# Substitutions in a minibinder against an Rrf2 family regulator

The target, an Rrf2 family transcriptional regulator from Paucilactobacillus: MQLTKATEQAACILTLLATQEHDIPLSSELIHQRLGGSQSYLQKIMRRLVVAELIKSVSGNNGGFTLAKPANEITVYSIVEAVEGEVHSYPNFGFIDRVFAEAQPLASQASQTVNSIFDKADAAWINVLKQHNLAEILVDLLQVTKVPTINWNDSIMAPKNFITQIRENLAEIKLQ

The starting design, a 70-residue minibinder: SEREQDREDADFFREFFRKVSKDPEERREMDRLYNEAREALEKGDEKRFLKLLSQALAMALPALKAYKAQ

Structure prediction before any mutation:
């Protein structure tokens, strides 16, 4: 099973929104400028994130998108589920029951046993991804105590402002 | 101002890195990044300046993480 590029693109969108100044929506045009690709493909990803209640749209002249929930409540699994759908690695195609039809109910018991094995594997995979959230990943990566924020709508200044925000947070760390 | 902030960012990463790493090779690399970043700033090459600051940050954050683990 391989995740699509949509998972990585969604993680990037959510990271931009998580680091966006509170109360200032990030325009879809600026998201597209950074992400690249087609507008229609971006709109598809954005719609999936809205349906999953990870982001919300804000209308008006200064509209755009914001997170719909805190970054510490956005698990890695929630991102995957939003754009890839439910994880279900083994759908059971009915061949066990067909090949061994004369051995019922044993064939059905065997089929359920195989389903259970893959269900446990799926659950373990899902559980690992549920144990990591967006805020935790960002604060650990950046070595800060809280997710830094800037206004990404200022596309010229945003990279500088982000580096400066990280510097200011690091300067508060007591070393020695 | 933007130029003052840029200079402060470059100075900070060099000084900060020396506090978290005593490895001579790492310090030489950070010094090279710092010198090139100051050169880019003097030439008004903002794209190169930001690229070099990003490289300095990419060195400083893992070094800080290792420093904290000691």
């Amino acid at each position: 099973m391989q995740l699509t590029k949509a998972t990585e693109q969604a993680a990037c969108i959510l990271t931009l929104l998580a680091t966006q100044e509170h109360d200032i929506p990030l325009s879809s045009e600026l998201i597209h400028q950074r992400l690249g690709g087609s507008q229609s493909y971006l709109q598809k990803i954005m719609r999936r994130l809205v349906v999953a209640e990870l982001i919300k749209s804000v209308s008006g002249n200064n509209g755009g998108f914001t997170l719909a929930k805190p970054a510490n409540e956005i698990t890695v699994y929630s991102i995957v589920e939003a754009v890839e759908g439910e994880v279900h690695s083994y759908p059971n195609f009915g061949f066990i029951d067909r090949v061994f039809a004369e051995a019922q109910p044993l064939a059905s018991q065997a089929s359920q046993t195989v389903n259970s094995i893959f269900d446990k594997a799926d659950a373990a995979w899902i559980n690992v991804l549920k144990q990591h959230n967006l805020a935790e990943i960002l604060v650990d990566l950046l070595q800060v105590t809280k997710v830094p924020t800037i206004n990404w709508n200022d596309s010229i200044m945003a990279p500088k402002n982000f580096i400066t925000q990280i510097r200011e947070n690091l300067a508060e760390i007591k070393l020695q | 101002s933007e130029r003052e902030q840029d200079r402060e960012d470059a100075d900070f990463f060099r000084e900060f890195f020396r506090k978290v790493s005593k490895d001579p090779e790492e310090r030489r690399e950070m010094d090279r990044l710092y010198n090139e970043a100051r050169e880019a700033l003097e030439k008004g090459d903002e794209k190169r300046f930001l690229k070099l600051l990003s490289q300095a940050l990419a060195m400083a954050l893992p070094a800080l993480k290792a420093y904290k683990a000691q």

The site lies near the target's C-terminus. Its largely helical surface offers hydrophobic side chains (Leu142, Ile163, Ile166, Leu170, Leu175) alongside polar and charged ones (Asp140, Gln143, Lys160, Thr164, Arg167). The binder meets it with helices 1 and 3. Throughout, residues numbered 140 or above belong to the target, and those up to 70 to the binder.

All structures and binding effects here are model predictions, and experiments might show something different. Each trial alters the best design so far, called the working design.

## 1. Asp9 to Leu, Lys68 to Gly

In the prediction, this variant looks like a far worse binder than the starting design. Asp9, on helix 1, forms a hydrogen bond with target Thr164 and a salt bridge with Arg167, while Lys68, on helix 3, hydrogen-bonds to Gln143. Neither replacement has a side chain capable of these bonds, but the variant cannot be placed reliably, so the cause is uncertain. The starting design stays.

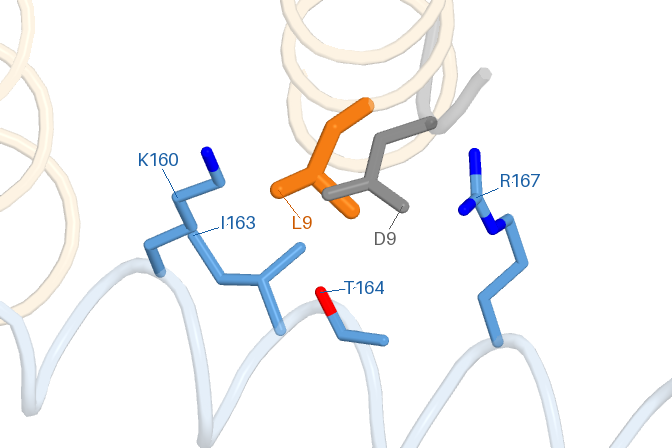
Asp9 to Leu near target Thr164 and Arg167, with the old side chain gray, the new one orange and target residues blue. Only one of the repeated predictions is pictured each time, with dashes for its possible hydrogen bonds; a bond that most other predictions lack is treated as absent in the text.

## 2. Glu8 to Lys, Asp9 to Asn, Ala10 to Leu

With these helix 1 substitutions in place, the design is expected to bind better. Asn9 gives up the salt bridge but hydrogen-bonds to and packs against both Thr164 and Arg167 of the target. Lys8 lies against Arg167 despite their like charges, and Leu10, like the alanine, makes no lasting contact. A closer fit around Arg167 may explain the gain, and all three substitutions enter the working design.

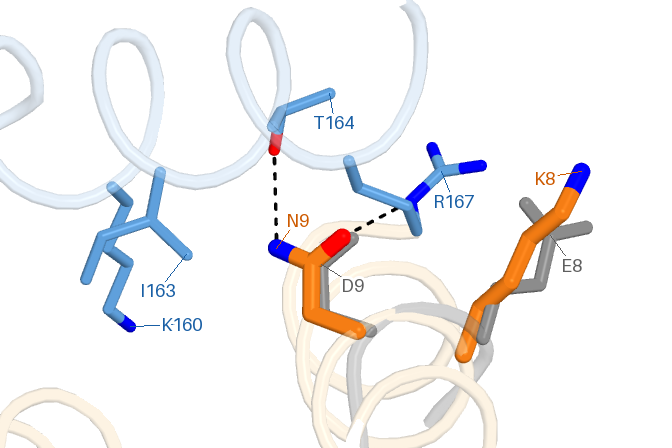
Asp9 to Asn and Glu8 to Lys, with target Lys160, Ile163, Thr164 and Arg167.

## 3. Phe12 to Tyr, Phe16 to Leu, Lys68 to Ile

In this model, these substitutions leave the design far worse at binding. On helix 1, Phe12 rests against target Arg167, Leu170 and Ala171, and Phe16 against Leu170 and Leu175. The variant has no dependable pose. A hydroxyl may fit poorly at position 12, leucine covers less surface, and isoleucine cannot keep Lys68's hydrogen bond, but these effects cannot be separated here. None is kept.

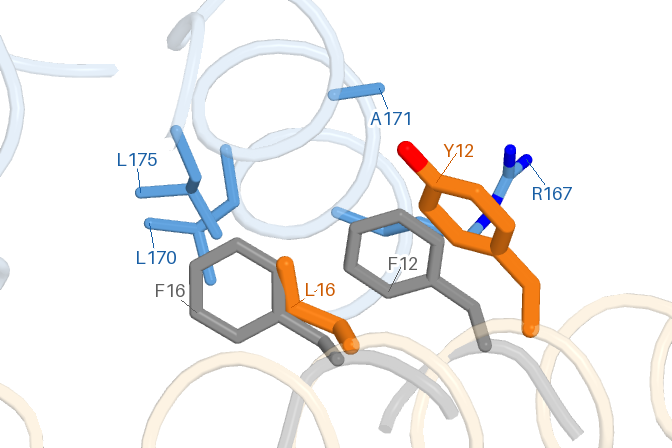
Phe12 to Tyr and Phe16 to Leu, overlaid on the earlier pose beside target Arg167, Leu170, Ala171 and Leu175.

## 4. Gln5 to Arg, Phe13 to Met, Phe16 to Arg

For predicted binding, this variant is far inferior to the working design, which stays. Before the change, Gln5 touches target Thr164 and Phe13 lies against Ile163 and Arg167; afterwards, no trustworthy arrangement emerges. Arginines plausibly suit neither the positively charged stretch near position 5 nor the leucines facing position 16.

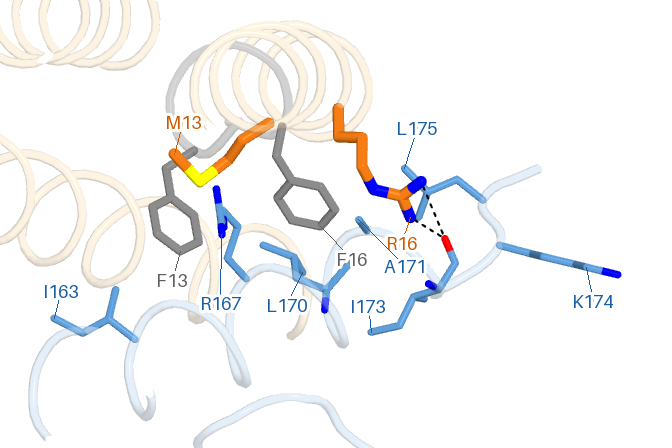
Phe16 to Arg and Phe13 to Met, with target Ile163, Arg167, Leu170 and Leu175.

## 5. Gln5 to Tyr, Leu53 to Met, Lys68 to Thr

The computed change in binding is a large decrease. Tyr5 loses the contact with target Thr164, and the short Thr68 only grazes Gln143, where lysine makes a hydrogen bond. Met53, on helix 3, keeps leucine's contact with Ile163, so positions 5 and 68 seem the likelier causes. The variant is discarded.

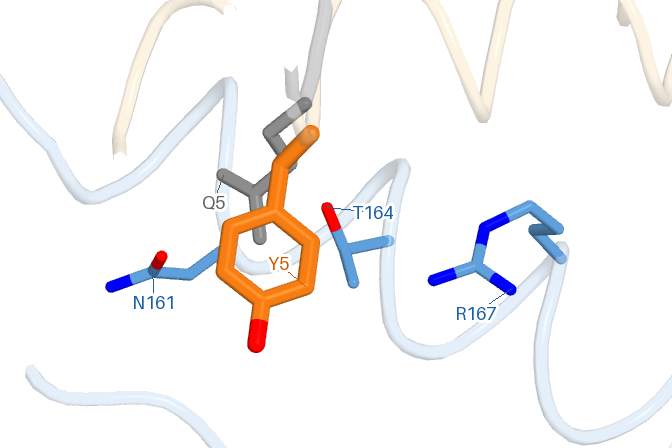
Gln5 to Tyr, with target Asn161, Thr164 and Arg167.

## 6. Ser54 to Phe, Leu61 to Met, Tyr67 to Glu

As modelled, this helix 3 variant looks like a much poorer binder and is dropped. In the working design, Ser54 skims target Ile163, Leu61 meets Leu142 and Leu170, and Tyr67 lies against Leu175 while hydrogen-bonding to the Gln176 backbone. The new contacts are unresolved, though glutamate is an unlikely substitute for tyrosine's ring and hydroxyl.

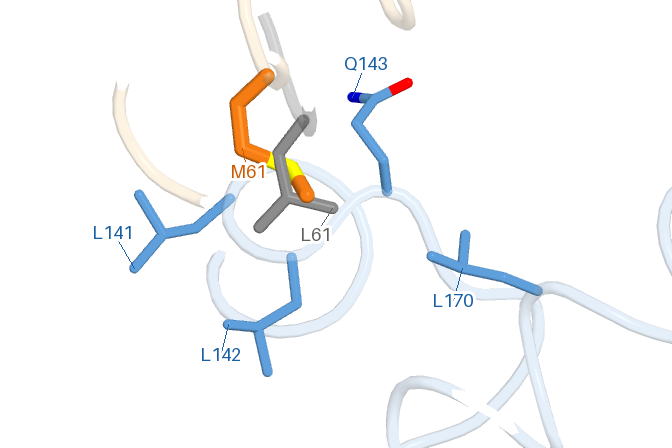
Leu61 to Met, with target Leu141, Leu142, Gln143 and Leu170.

## 7. Phe12 to Ala, Phe16 to Val, Leu64 to Gly

With these substitutions, the design is expected to bind far worse. They shrink the side chains covering target Leu170 and its neighbours and remove the one against Gln143. No reliable complex results, perhaps because so much hydrophobic surface is gone; glycine may also loosen helix 3. The working design is unchanged.

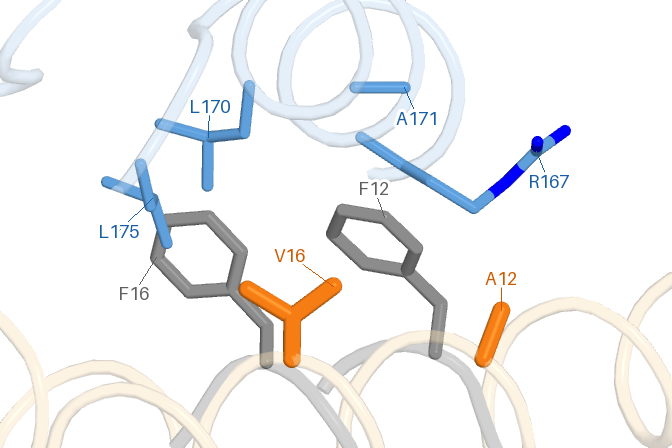
Phe12 to Ala and Phe16 to Val, overlaid on the earlier pose beside target Arg167, Leu170, Ala171 and Leu175.

## 8. Glu2 to Gln, Lys8 to Glu, Lys43 to Ala

In this model, the design appears about as good at binding as before. Gln2, on helix 1, loses the salt bridge to target Lys160 but packs against it and Met157. Glu8 hardly reaches Arg167, Asn9 loses its hydrogen bond to that arginine, and position 43, on helix 2, has no lasting contact either way. The effects may be small or may cancel, and nothing is carried forward.

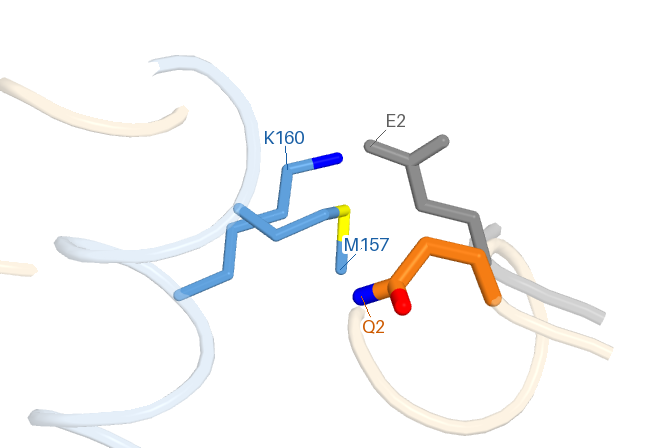
Glu2 to Gln, with target Met157 and Lys160.

## 9. Lys8 to Gln, Asn9 to Met, Lys68 to Gln

In predicted binding, this variant falls far below the working design. Met9 spreads across target Lys160, Ile163, Thr164 and Arg167 but lacks asparagine's hydrogen bonds. Gln8 loses touch with Arg167, and Gln68 merely brushes Gln143 and Ile173. Broader packing apparently does not repay the lost polar bonds, and the variant is set aside.

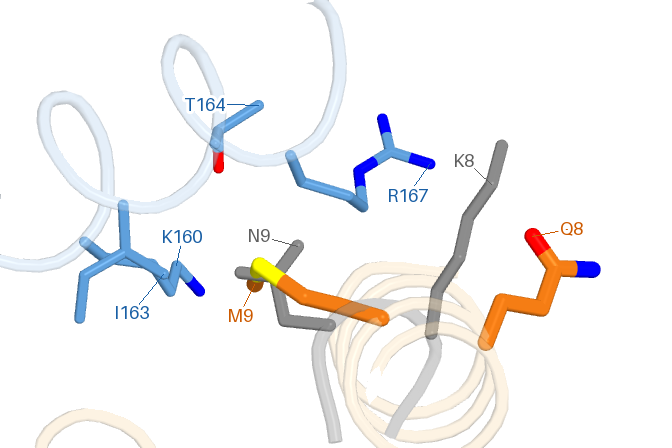
Asn9 to Met and Lys8 to Gln, with target Lys160, Ile163, Thr164 and Arg167.

## 10. Gln5 to Glu, Asn9 to Asp, Ser54 to Ala

Computed binding decreases, so the working design stays. Asp9 regains the salt bridge to target Arg167, but neither it nor Glu5 holds Thr164. Ala54, like serine, only skims Ile163. Together with trial 2, this suggests that engaging both Thr164 and Arg167 with an amide serves better than pairing charges, although neither trial isolates position 9.

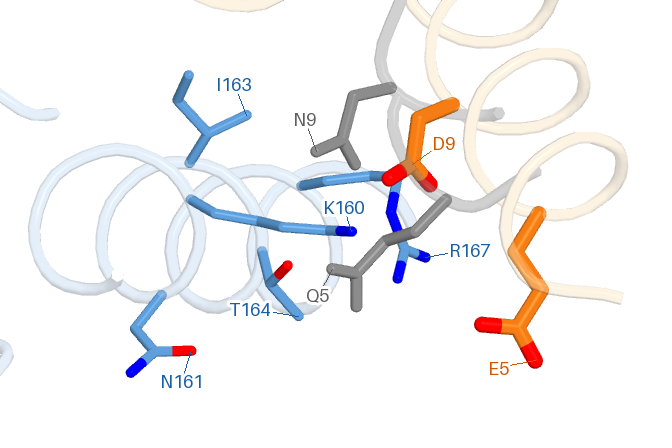
Asn9 to Asp and Gln5 to Glu, with target Lys160, Thr164 and Arg167.

## 11. Glu2 to Trp, Phe12 to Tyr, Phe16 to Glu

The modelled variant looks like a far worse binder and is not kept. Its position on the target is uncertain. In the earlier arrangement, Trp2 would forfeit the salt bridge to Lys160, Tyr12 would bring a hydroxyl toward Leu170 and Ala171, and Glu16 would set a charge against leucines. Any of these could contribute.

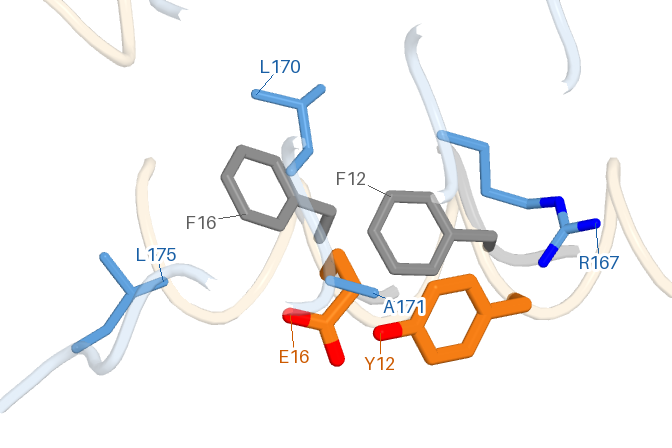
Phe12 to Tyr and Phe16 to Glu, overlaid on the earlier pose beside target Arg167, Leu170, Ala171 and Leu175.

## 12. Asp6 to Lys, Lys19 to Arg, Leu57 to Phe

With these in place, binding is expected to be much weaker. In the working design, which stays, Asp6 forms a salt bridge with target Lys160, Lys19 leans on Leu175, and Leu57 sits against Ile166. Without a credible pose for the variant, repulsion between Lys6 and Lys160 and crowding by Phe57 are only possible explanations.

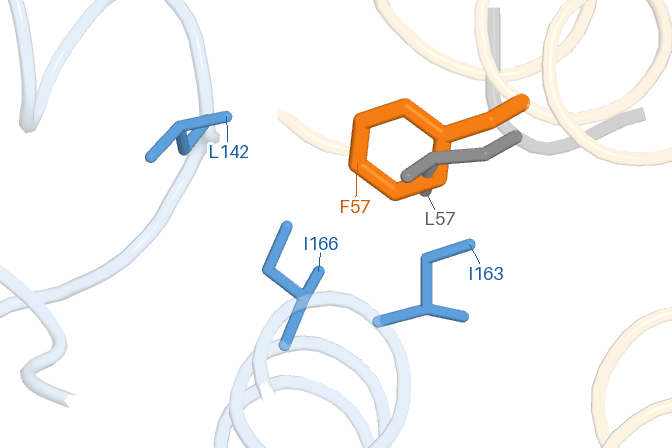
Leu57 to Phe, overlaid on the earlier pose beside target Leu142, Ile163 and Ile166.

## 13. Lys8 to Trp, Ser54 to Val, Tyr67 to Gln

In this model, the substitutions leave the design far worse at binding. Trp8 still lies against target Arg167, and Val54 remains marginal to Ile163. Gln67, however, loses tyrosine's packing against Leu175 and its hydrogen bond to the Gln176 backbone, making it the likeliest cause. None is retained.

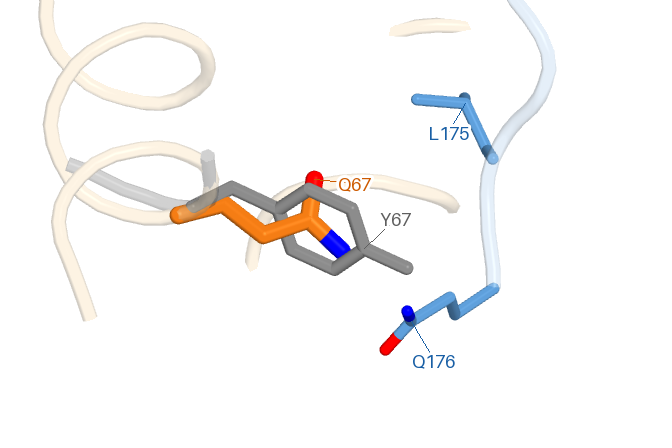
Tyr67 to Gln, with target Leu175 and Gln176.

## 14. Leu61 to Ile, Pro62 to Glu

For predicted binding, this pair makes the variant superior to the working design. Ile61 keeps target Leu142 and trades Leu170 for Gln143. Elsewhere, Leu57 gains contact with Ile163, while Leu50 loses Lys160 and Lys65 loses its salt bridge to Asp140. Position 62 has no steady target contact, but proline disrupts helical hydrogen bonding, so replacing it may regularize helix 3. Both substitutions are carried forward.

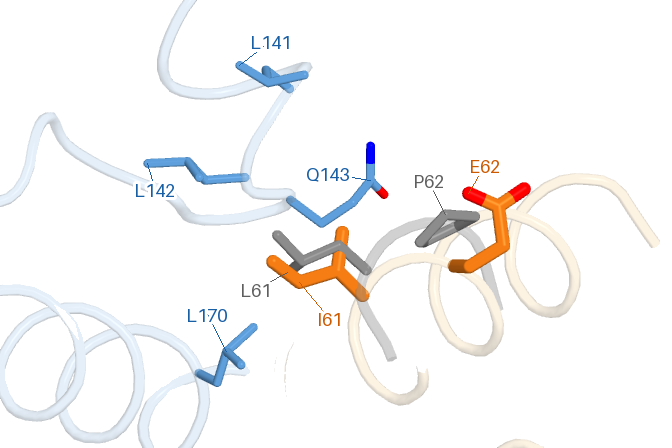
Leu61 to Ile and Pro62 to Glu, with target Leu141, Leu142, Gln143 and Leu170.

## 15. Phe12 to Met, Leu50 to Lys

Computed binding drops sharply, and the pair is discarded. The variant has no well-defined placement. Methionine may fail to replace the flat ring against target Arg167, Leu170 and Ala171. Leu50, on helix 3, touches Pro159, and a lysine there could be repelled by neighbouring Lys160.

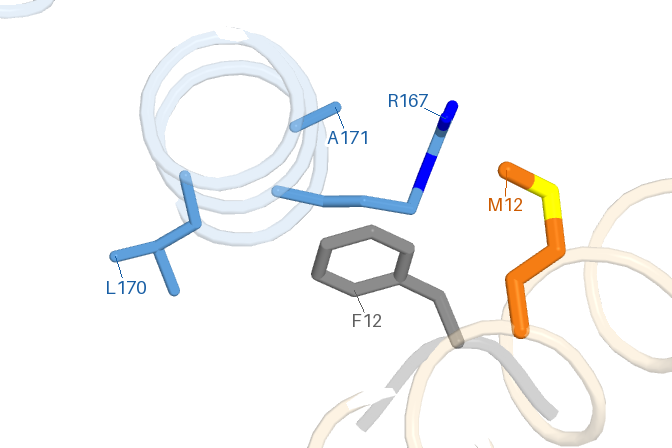
Phe12 to Met, overlaid on the earlier pose beside target Arg167, Leu170 and Ala171.

## 16. Phe13 to Glu, Ser54 to Leu, Lys65 to Tyr

In the prediction, this variant looks far weaker than the working design, which stays. Beforehand, Phe13 covers target Ile163 and Arg167, Ser54 grazes Ile163, and Lys65 rests against Gln143. The new contacts cannot be trusted. Glutamate could in principle pair with Arg167, but burying its charge beside Ile163 is probably costly.

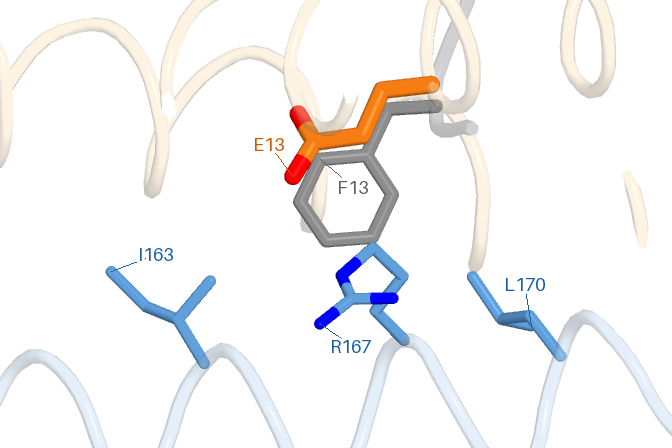
Phe13 to Glu, with target Ile163, Arg167 and Leu170.

## 17. Glu2 to Gln, Phe16 to Leu, Leu50 to Met

With these substitutions, the design is expected to bind better, and all three are kept. Met50 retains target Pro159 and also reaches Lys160, where Gln2 exchanges a salt bridge for packing. Asn9 gains contact with Ile163, and Lys65 pairs with Asp140 again. Leu16 only brushes Leu170 and Leu175, so the ring at position 16 seems dispensable here. That casts suspicion on the other substitutions in trial 3.

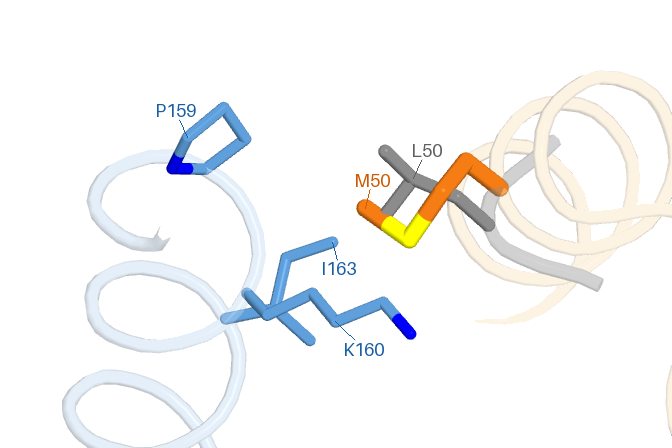
Leu50 to Met, with target Pro159, Lys160 and Ile163.

## 18. Glu46 to Gln, Leu53 to His

In this model, the pair leaves the design worse at binding. On helix 3, Gln46 turns a salt bridge with target Lys160 into a hydrogen bond. His53 still meets Ile163 but is more polar than leucine, and nearby packing shifts, with Phe13 leaving Ile163 and Leu57 leaving Ile166. Either substitution could be responsible, and neither is kept.

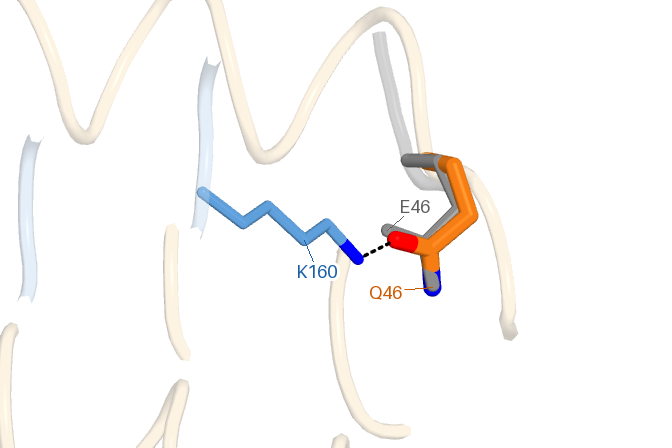
Glu46 to Gln, with target Lys160.

## What the target wants from a binder

The best design overall comes from trial 17: SQREQDRKNLDFFRELFRKVSKDPEERREMDRLYNEAREALEKGDEKRFMKLLSQALAMAIEALKAYKAQ

It is predicted to bind far better than the starting design, and carries Glu2 to Gln, Glu8 to Lys, Asp9 to Asn, Ala10 to Leu, Phe16 to Leu, Leu50 to Met, Leu61 to Ile and Pro62 to Glu.

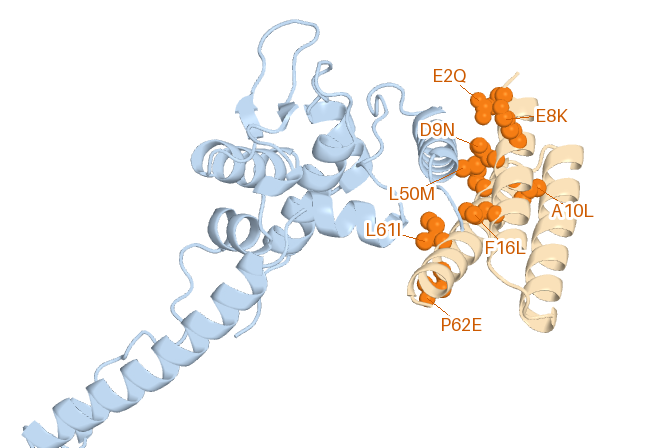
The final complex, with the target pale blue, the binder pale orange and side chains that differ from the start as orange spheres.

Because substitutions come in groups, preferences at single positions are inferences. The predictions favor a hydrophobic centre: binder Phe12 and Phe13 over target Ile163, Arg167 and Leu170, with aliphatic side chains at 53, 57 and 61 against Ile163, Ile166 and Leu142. Position 16 accepts leucine.

Around that centre, they favor hydrogen bonds from Asn9 to target Thr164 and Arg167, from Tyr67 to the Gln176 backbone, and from Lys68 to Gln143. Target Lys160 appears well served by acidic residues at 6 and 46 and methionine at 50, while position 2 can be neutral. Helix 3 may do better without its proline at 62.

The predictions disfavor combinations that replace Phe12, Phe13, Tyr67 or Lys68, put charges against the hydrophobic patch, or bring positive charge toward target Lys160.